Biochemist: The target is an HPt domain-containing protein from Pirellulaceae, possibly just one domain of it, and the binder is an 84-residue minibinder.

Target sequence: MSLLNQSQRAQFSDALTRVGGDEEILIALAEMAAEDAPPMLDQLQGQVQAEQWGAVAQTAHALKGLLSAFETGPPVEELQPLIDAARSSQGEAAHAVFGDLRPSLQSLVGQVRRLTESTESPSVDRLRKL

Starting binder: SDEAREFFEESLEILRGLVEYYRRVSRAFRAGDDEEFEALAEGLDEAIGLIRFLAEHAPEELSPDVFEYLEDRLRRFMEEYRRR

Here is the predicted structure of the unmutated complex.
Amino acid sequence: MSLLNQSQRAQFSDALTRVGGDEEILIALAEMAAEDAPPMLDQLQGQVQAEQWGAVAQTAHALKGLLSAFETGPPVEELQPLIDAARSSQGEAAHAVFGDLRPSLQSLVGQVRRLTESTESPSVDRLRKL
Amino acid sequence: SDEAREFFEESLEILRGLVEYYRRVSRAFRAGDDEEFEALAEGLDEAIGLIRFLAEHAPEELSPDVFEYLEDRLRRFMEEYRRR
């Protein structure tokens, strides 16, 4: 029985393939991202506004790693130009890249959060010990 | 090949266990369940070893950047716990 709806399976098809079609792994990763990604995106925005380019590079790198579980193309891959601009202290480029990127990142984070709203078989992992 | 497929499936089993471990650590930390958190912390070195194994040896389909994130996040839970 699928835990995801048809639209979610289509959108995250490549991500599912990367985890062998295991929706429970994808949902568990989504729980981590739903908790961490929103405050990281807020932190990133504040760092860009304060022109703290070292911090921008670190936060963008971490966010790129976290979200790469769900998407390896846009908007996630576009975090790399932000990282590169920040490492080079290219403020105008960093502002432009982040400004263009932010709405798409917020949309992806929202869609990742919706993966955690699956209600089917949510207790299977709780019944097993590591 | 059969060998590559078996290794991929074994890597996924390890990943499944690590994600479940992460979820338990996060849940215990947020709930203030010190007994459960400290029991889970006894497994941290093993979990990090498995994360590093996947980052080095897992099939290229599995992104190493996610493993780096996961290790750093688990370490931060432990640091934050020690401070409260």

Where do they meet?

Structural biologist: On a mostly helical surface, where hydrophobic target residues such as Ile25, Leu29, Met32 and Leu66 lie among charged ones such as Arg18, Asp36 and Lys64. Every structure is predicted, and every effect comes from comparing computed interfaces rather than from measurement.

Biochemist: True or false: Val19→Lys in the binder changes binding very little.

Structural biologist: False; predicted binding deteriorates sharply. Val19, in helix 1, rests against target Ala28 and Leu29, and with lysine no reliable pose emerges. That nonpolar patch probably cannot accommodate a long, charged side chain.

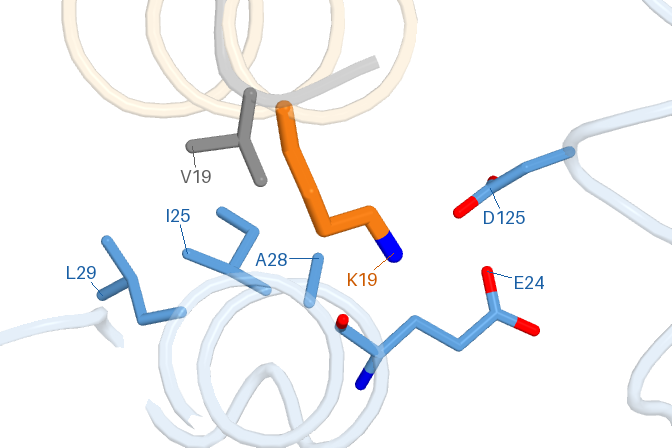
Val19→Lys overlaid on the earlier pose, with the old side chain gray, the new one orange and target residues, including Ala28 and Leu29, blue. Only one of the repeated predictions is pictured each time, with dashes for its possible hydrogen bonds; a bond that most other predictions lack is treated as absent in the text.

Biochemist: Were the binder to carry Leu70→Lys, how would it fare?

Structural biologist: Likely far worse than the start. Leu70, in helix 3, only grazes target Met32, yet the variant cannot be placed with confidence. That contact explains little; perhaps lysine disturbs the binder's own packing.

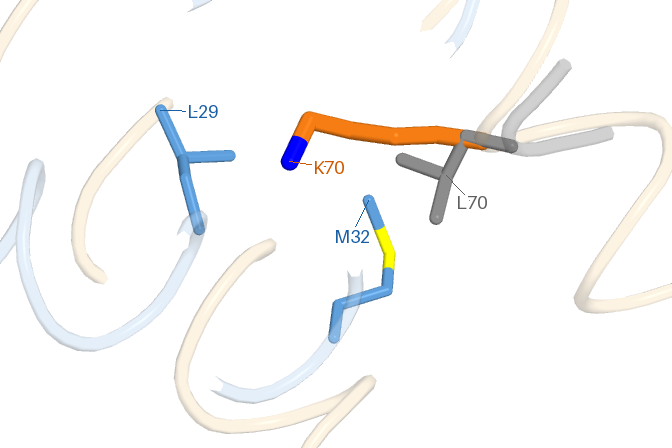
Leu70→Lys with target Leu29 and Met32.

Biochemist: With Tyr69→Glu, is binding tightened or loosened?

Structural biologist: Greatly loosened, by the look of the prediction. Tyr69, in helix 3, lies against target Met32, Asp36, Met40, Ala62 and Leu66 and hydrogen-bonds to Asp36. Glutamate keeps only Ala62 and Leu66, and Asp36 probably repels it. Binder Glu68 also loses its hydrogen bond to target His61.

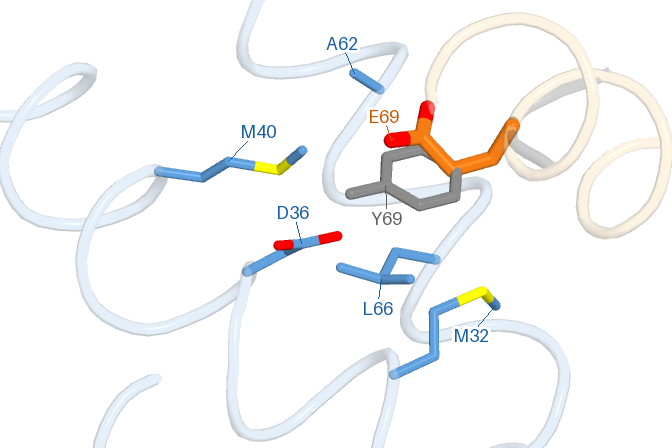
Tyr69→Glu with target Met32, Asp36, Met40, Ala62 and Leu66.

Biochemist: Is the Tyr69→Arg variant a weaker or stronger partner?

Structural biologist: Weaker, it appears from the model. Of tyrosine's partners, arginine retains only target Leu66, and the bond to target His61 goes again, although binder Asp65 and Val66 gain contacts. A charge opposite to Asp36 seems no replacement for the ring.

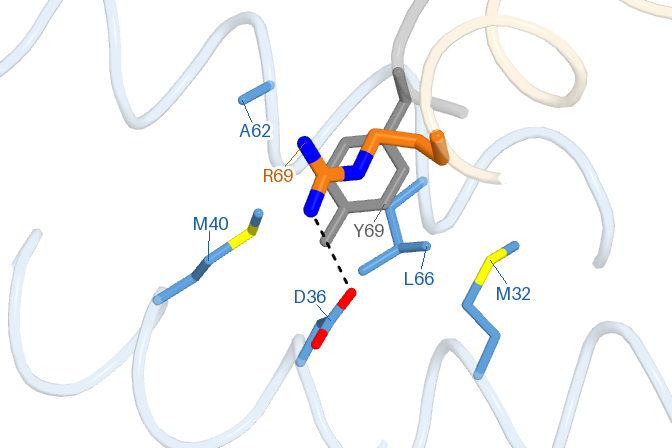
Tyr69→Arg with target Asp36, Leu66 and their neighbours.

Biochemist: Does Arg23→Ser weaken or strengthen the grip?

Structural biologist: It strengthens the predicted grip, so this step is carried forward. Arg23, in helix 1, touches target Ala28 and forms a salt bridge with Glu31, whereas serine has no lasting partner. The contacts do not explain the gain.

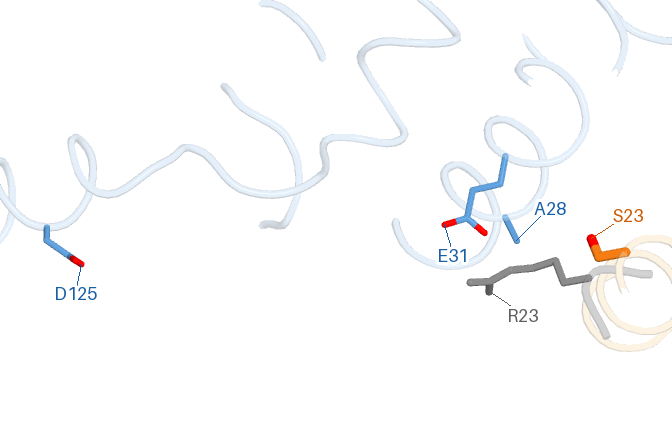
Arg23→Ser with target Ala28, Glu31 and Asp125.

Biochemist: Any binding penalty from Phe8→Tyr?

Structural biologist: Yes, a predicted penalty against the best design so far. Phe8, in helix 1, sits on target Gly20. Tyrosine instead hydrogen-bonds to the target backbone at Thr17, Arg18 and Gly20, while binder Glu61 loses its packing against Arg18. The new bonds may not repay the cost of stripping water from the hydroxyl.

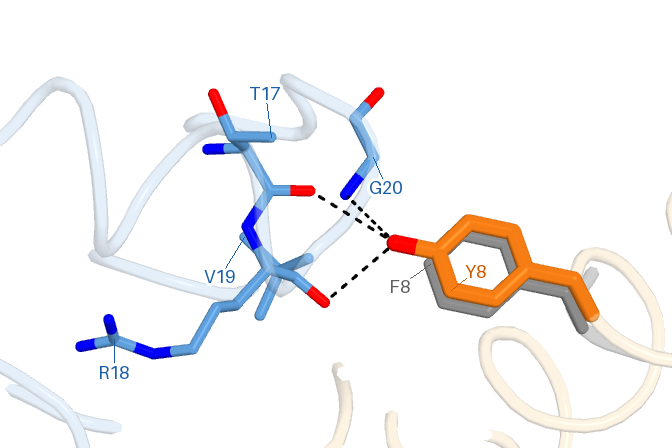
Phe8→Tyr with target Thr17, Arg18, Val19 and Gly20.

Biochemist: True or false: Phe8→Asp changes binding very little.

Structural biologist: True, as computed. Aspartate gives up target Gly20, and some contacts elsewhere vanish, but others may compensate: binder Arg5 pairs with target Asp14, and binder Phe7 makes a backbone hydrogen bond with target Arg18. Phe8 stays.

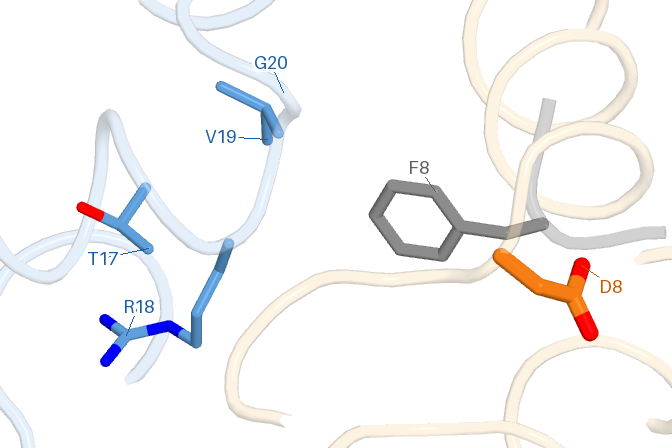
Phe8→Asp with target Thr17 through Gly20.

Biochemist: How would the binder fare with Val66→Thr?

Structural biologist: Likely on par with the best design so far. In helix 3, the similarly shaped threonine keeps valine's contact with target Ala69 and adds hydrogen bonds to the backbone of Gly65 and Ala69. These may only offset burying a polar group, and valine stays.

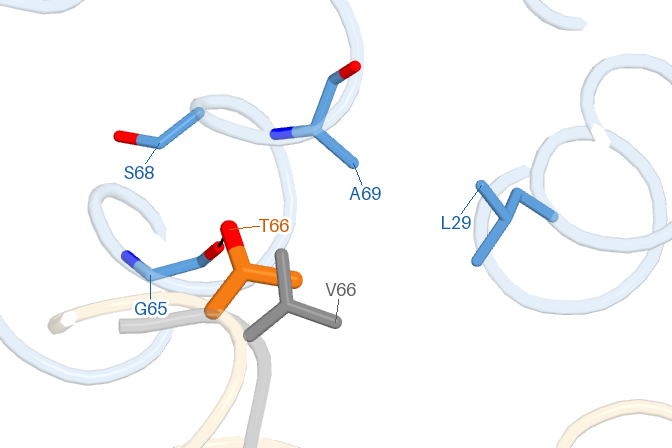
Val66→Thr with target Leu29, Gly65, Ser68 and Ala69.

Biochemist: Does Ser63→Pro tighten or loosen binding?

Structural biologist: It tightens it in the model, and the substitution is kept. This loop position trades a hydrogen bond to target Ser68 for packing against Ser68 and Arg18, and binder Asp65 gains a salt bridge to target Lys64. Proline restricts the backbone, which may hold the loop in a suitable shape.

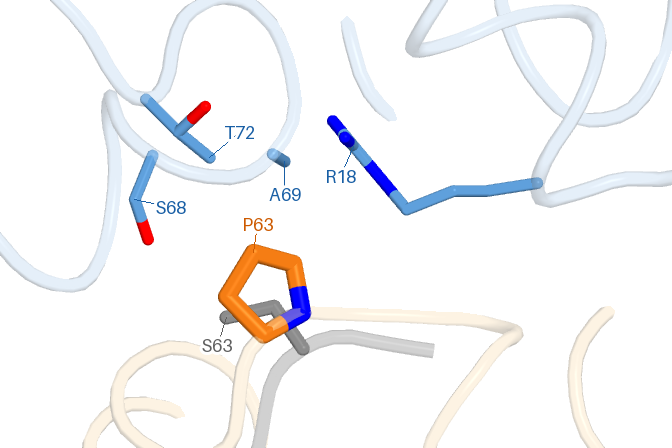
Ser63→Pro with target Arg18, Ser68, Ala69 and Thr72.

Biochemist: Does Glu61→Ile make a weaker or stronger partner?

Structural biologist: Stronger, the prediction suggests, so it joins Ser23 and Pro63. Either residue in this loop merely brushes target Arg18 and Val19, but binder Phe8 now reaches target Val19, and Pro63 reaches target Thr72. The benefit may be indirect, through how the loop sits.

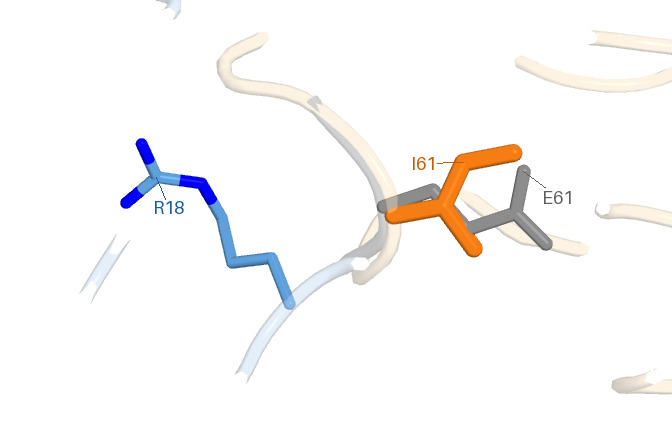
Glu61→Ile with target Arg18.

Biochemist: Would Arg30→Val weaken or strengthen the grip?

Structural biologist: Neither; the modelled grip is essentially unchanged. Arg30, in helix 1, forms a salt bridge with target Asp36, while valine makes no persistent contact. Arginine stays, but its bridge looks dispensable, perhaps because Asp36 has other partners.

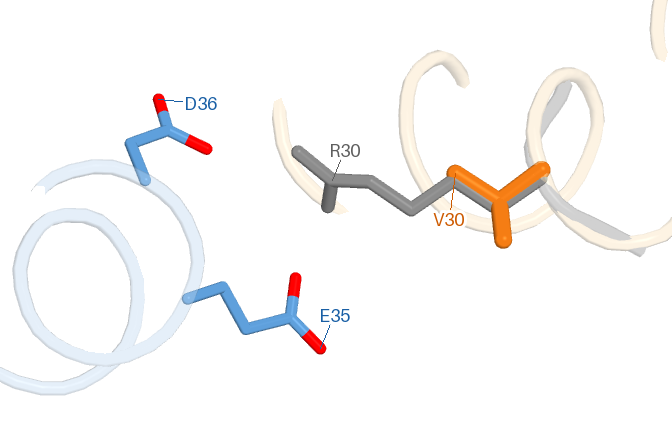
Arg30→Val with target Glu35 and Asp36.

Biochemist: Is there a penalty for Asp65→His?

Structural biologist: None predicted, and no bonus either, so aspartate remains. Its salt bridge from helix 3 to target Lys64 gives way to glancing contacts with His61, Lys64, Gly65 and Ser68. Competition from water may leave that bridge worth little.

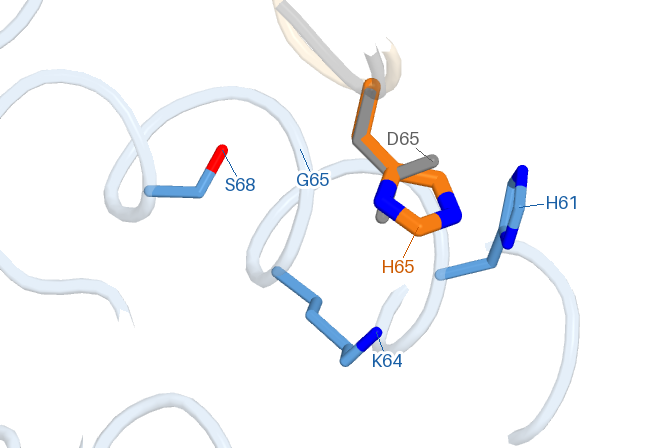
Asp65→His with target His61, Lys64, Gly65 and Ser68.

Biochemist: True or false: Leu12→Ile makes little difference to binding.

Structural biologist: False; computed binding deteriorates. Both residues reach from helix 1 to target Val19 and Ile25, though the distant salt bridge from binder Arg73 to target Asp36 is lost. Branching nearer the backbone may subtly alter how the binder is seated.

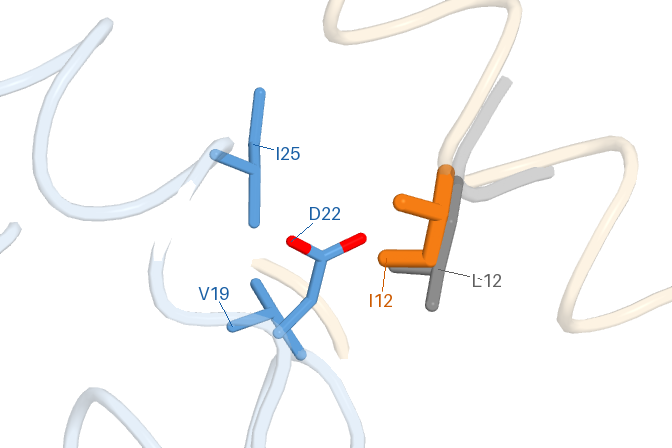
Leu12→Ile with target Val19, Asp22 and Ile25.

Biochemist: Were the binder to carry Ile61→Asp, how would it do?

Structural biologist: Likely worse than the best design so far. Aspartate still skims target Arg18 but no longer Val19. Binder Pro63 loses target Arg18, Ser68 and Thr72 while gaining Ala69, which suggests the loop is displaced.

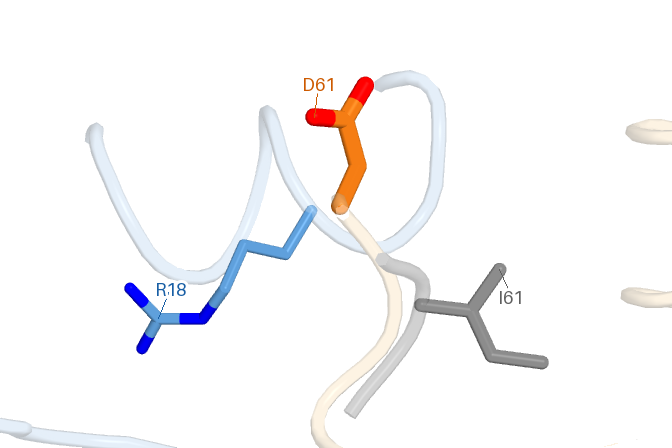
Ile61→Asp with target Arg18, the old binder overlaid on the new pose.

Biochemist: With Glu10→Arg, is binding tighter or looser?

Structural biologist: Seemingly neither, in the prediction. Neither residue at this helix 1 position steadily engages the target, which is probably why reversing the charge matters so little. Glu10 stays.

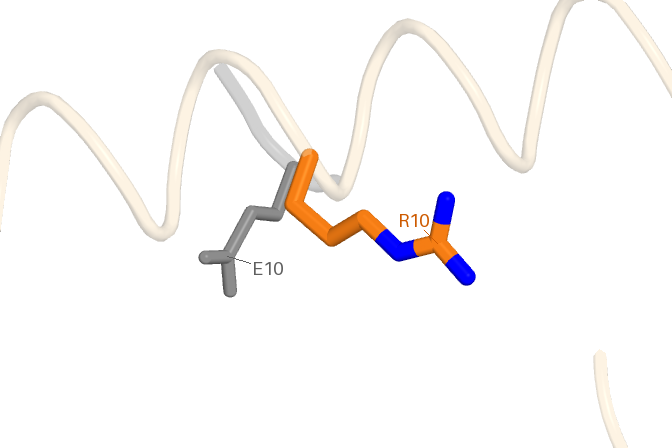
Glu10→Arg, with no target residue near enough to draw.

Biochemist: Is the Glu68→His variant a weaker or stronger partner?

Structural biologist: Apparently neither, as modelled. Glu68, in helix 3, hydrogen-bonds to target His61, and histidine finds no stable contact. That bond seems to contribute little, though glutamate is retained.

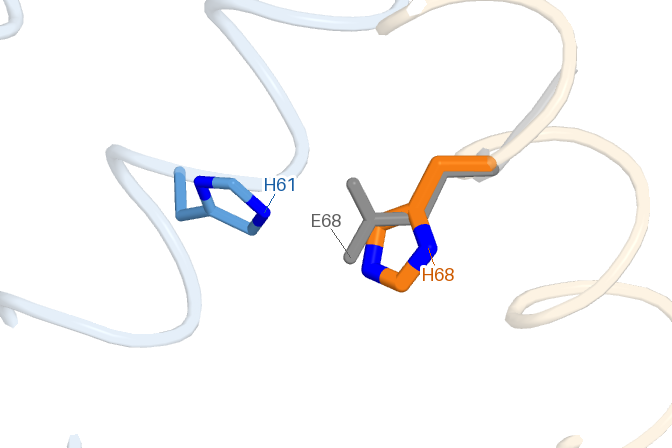
Glu68→His with target His61.

Biochemist: What does Ile61→Trp do to the grip?

Structural biologist: It is predicted to weaken it greatly. Tryptophan keeps only a light touch on target Arg18. Binder Leu62 now lies against target Val19, Leu29 and Ala69, while Pro63 loses target Thr72. The bulky ring probably rearranges the loop, at a cost the added contacts do not cover.

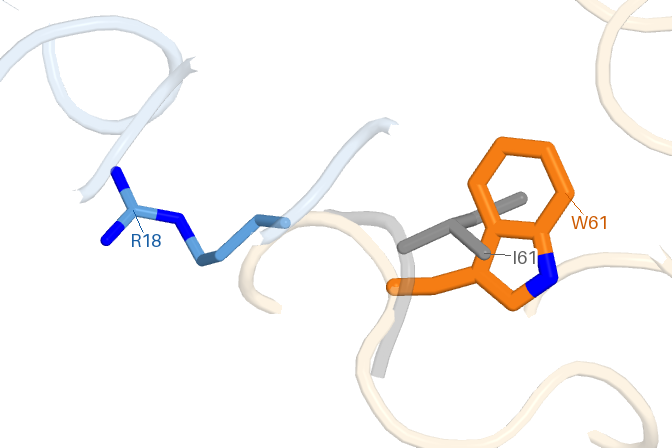
Ile61→Trp with target Arg18.

Biochemist: Any penalty from Val66→Met?

Structural biologist: None is expected, nor any bonus. Methionine keeps target Ala69 and extends to Leu66, but immobilising a flexible side chain may cancel the extra packing. Valine stays.

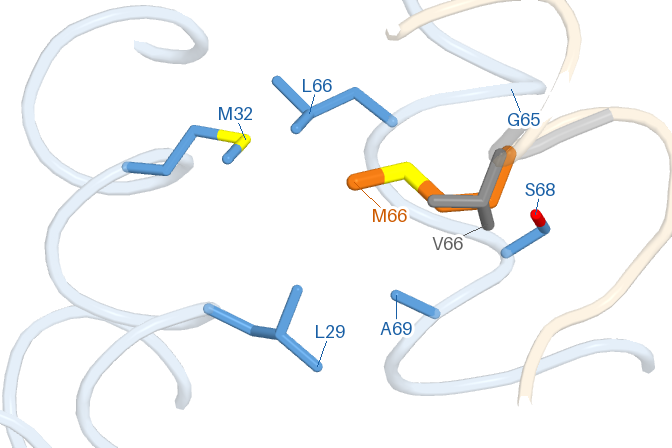
Val66→Met with target Leu66, Ala69 and their neighbours.

Biochemist: True or false: Tyr69→Lys changes binding very little.

Structural biologist: False; predicted binding falls steeply. Lysine forms a salt bridge with target Asp36 and keeps Leu66, but loses Met40 and Ala62. The pose shifts, and binder Tyr22 loses its hold on Asp36. As with glutamate and arginine, charge apparently cannot replace the ring's broad fit.

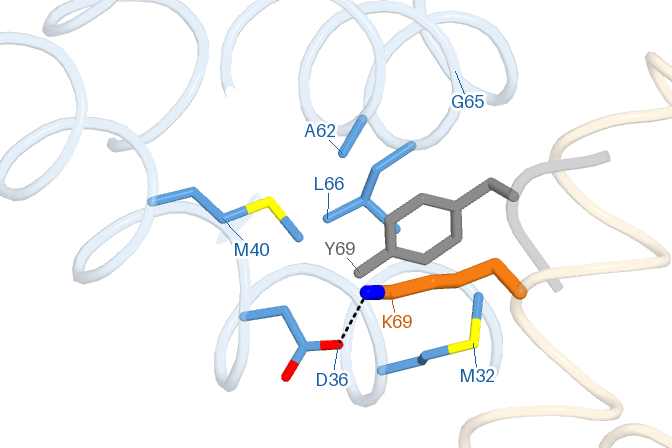
Tyr69→Lys with target Asp36, Met40, Ala62 and Leu66.

Biochemist: Which design ranks best overall?

Structural biologist: Arg23→Ser/Glu61→Ile/Ser63→Pro, which is predicted to bind far better than the start.

Its sequence: SDEAREFFEESLEILRGLVEYYSRVSRAFRAGDDEEFEALAEGLDEAIGLIRFLAEHAPEILPPDVFEYLEDRLRRFMEEYRRR

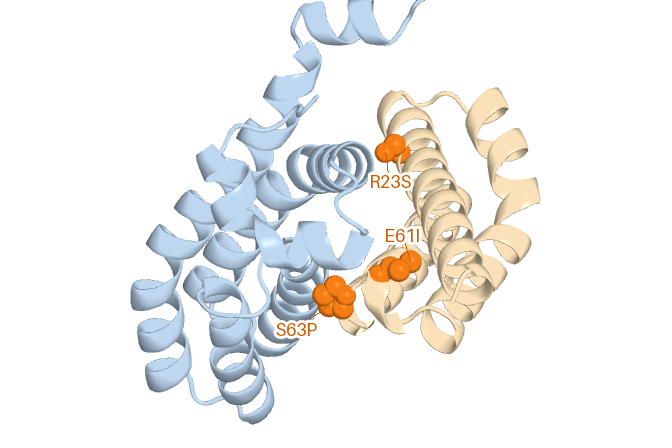
The final complex, with the target pale blue, the binder pale orange and the side chains of Ser23, Ile61 and Pro63 as orange spheres.

Biochemist: So what does this target want from a binder?

Structural biologist: The predictions favor well-fitted nonpolar and aromatic side chains. Binder Tyr69 covers target Met40, Ala62 and Leu66 while hydrogen-bonding to Asp36. Binder Val19 meets target Ala28 and Leu29, Leu70 meets target Met32, and Leu12 meets target Val19 and Ile25. In the binder's loop they favor proline at 63 and the medium-sized, hydrophobic isoleucine at 61, and in helix 1, serine over arginine at 23.

The binder's polar contacts at 30, 65 and 68 each look dispensable, while 10 tolerates arginine and 66 accepts threonine or methionine. The predictions argue against charged residues at binder position 69, lysine at 19 or 70, aspartate or tryptophan at 61, isoleucine at 12 and tyrosine at 8.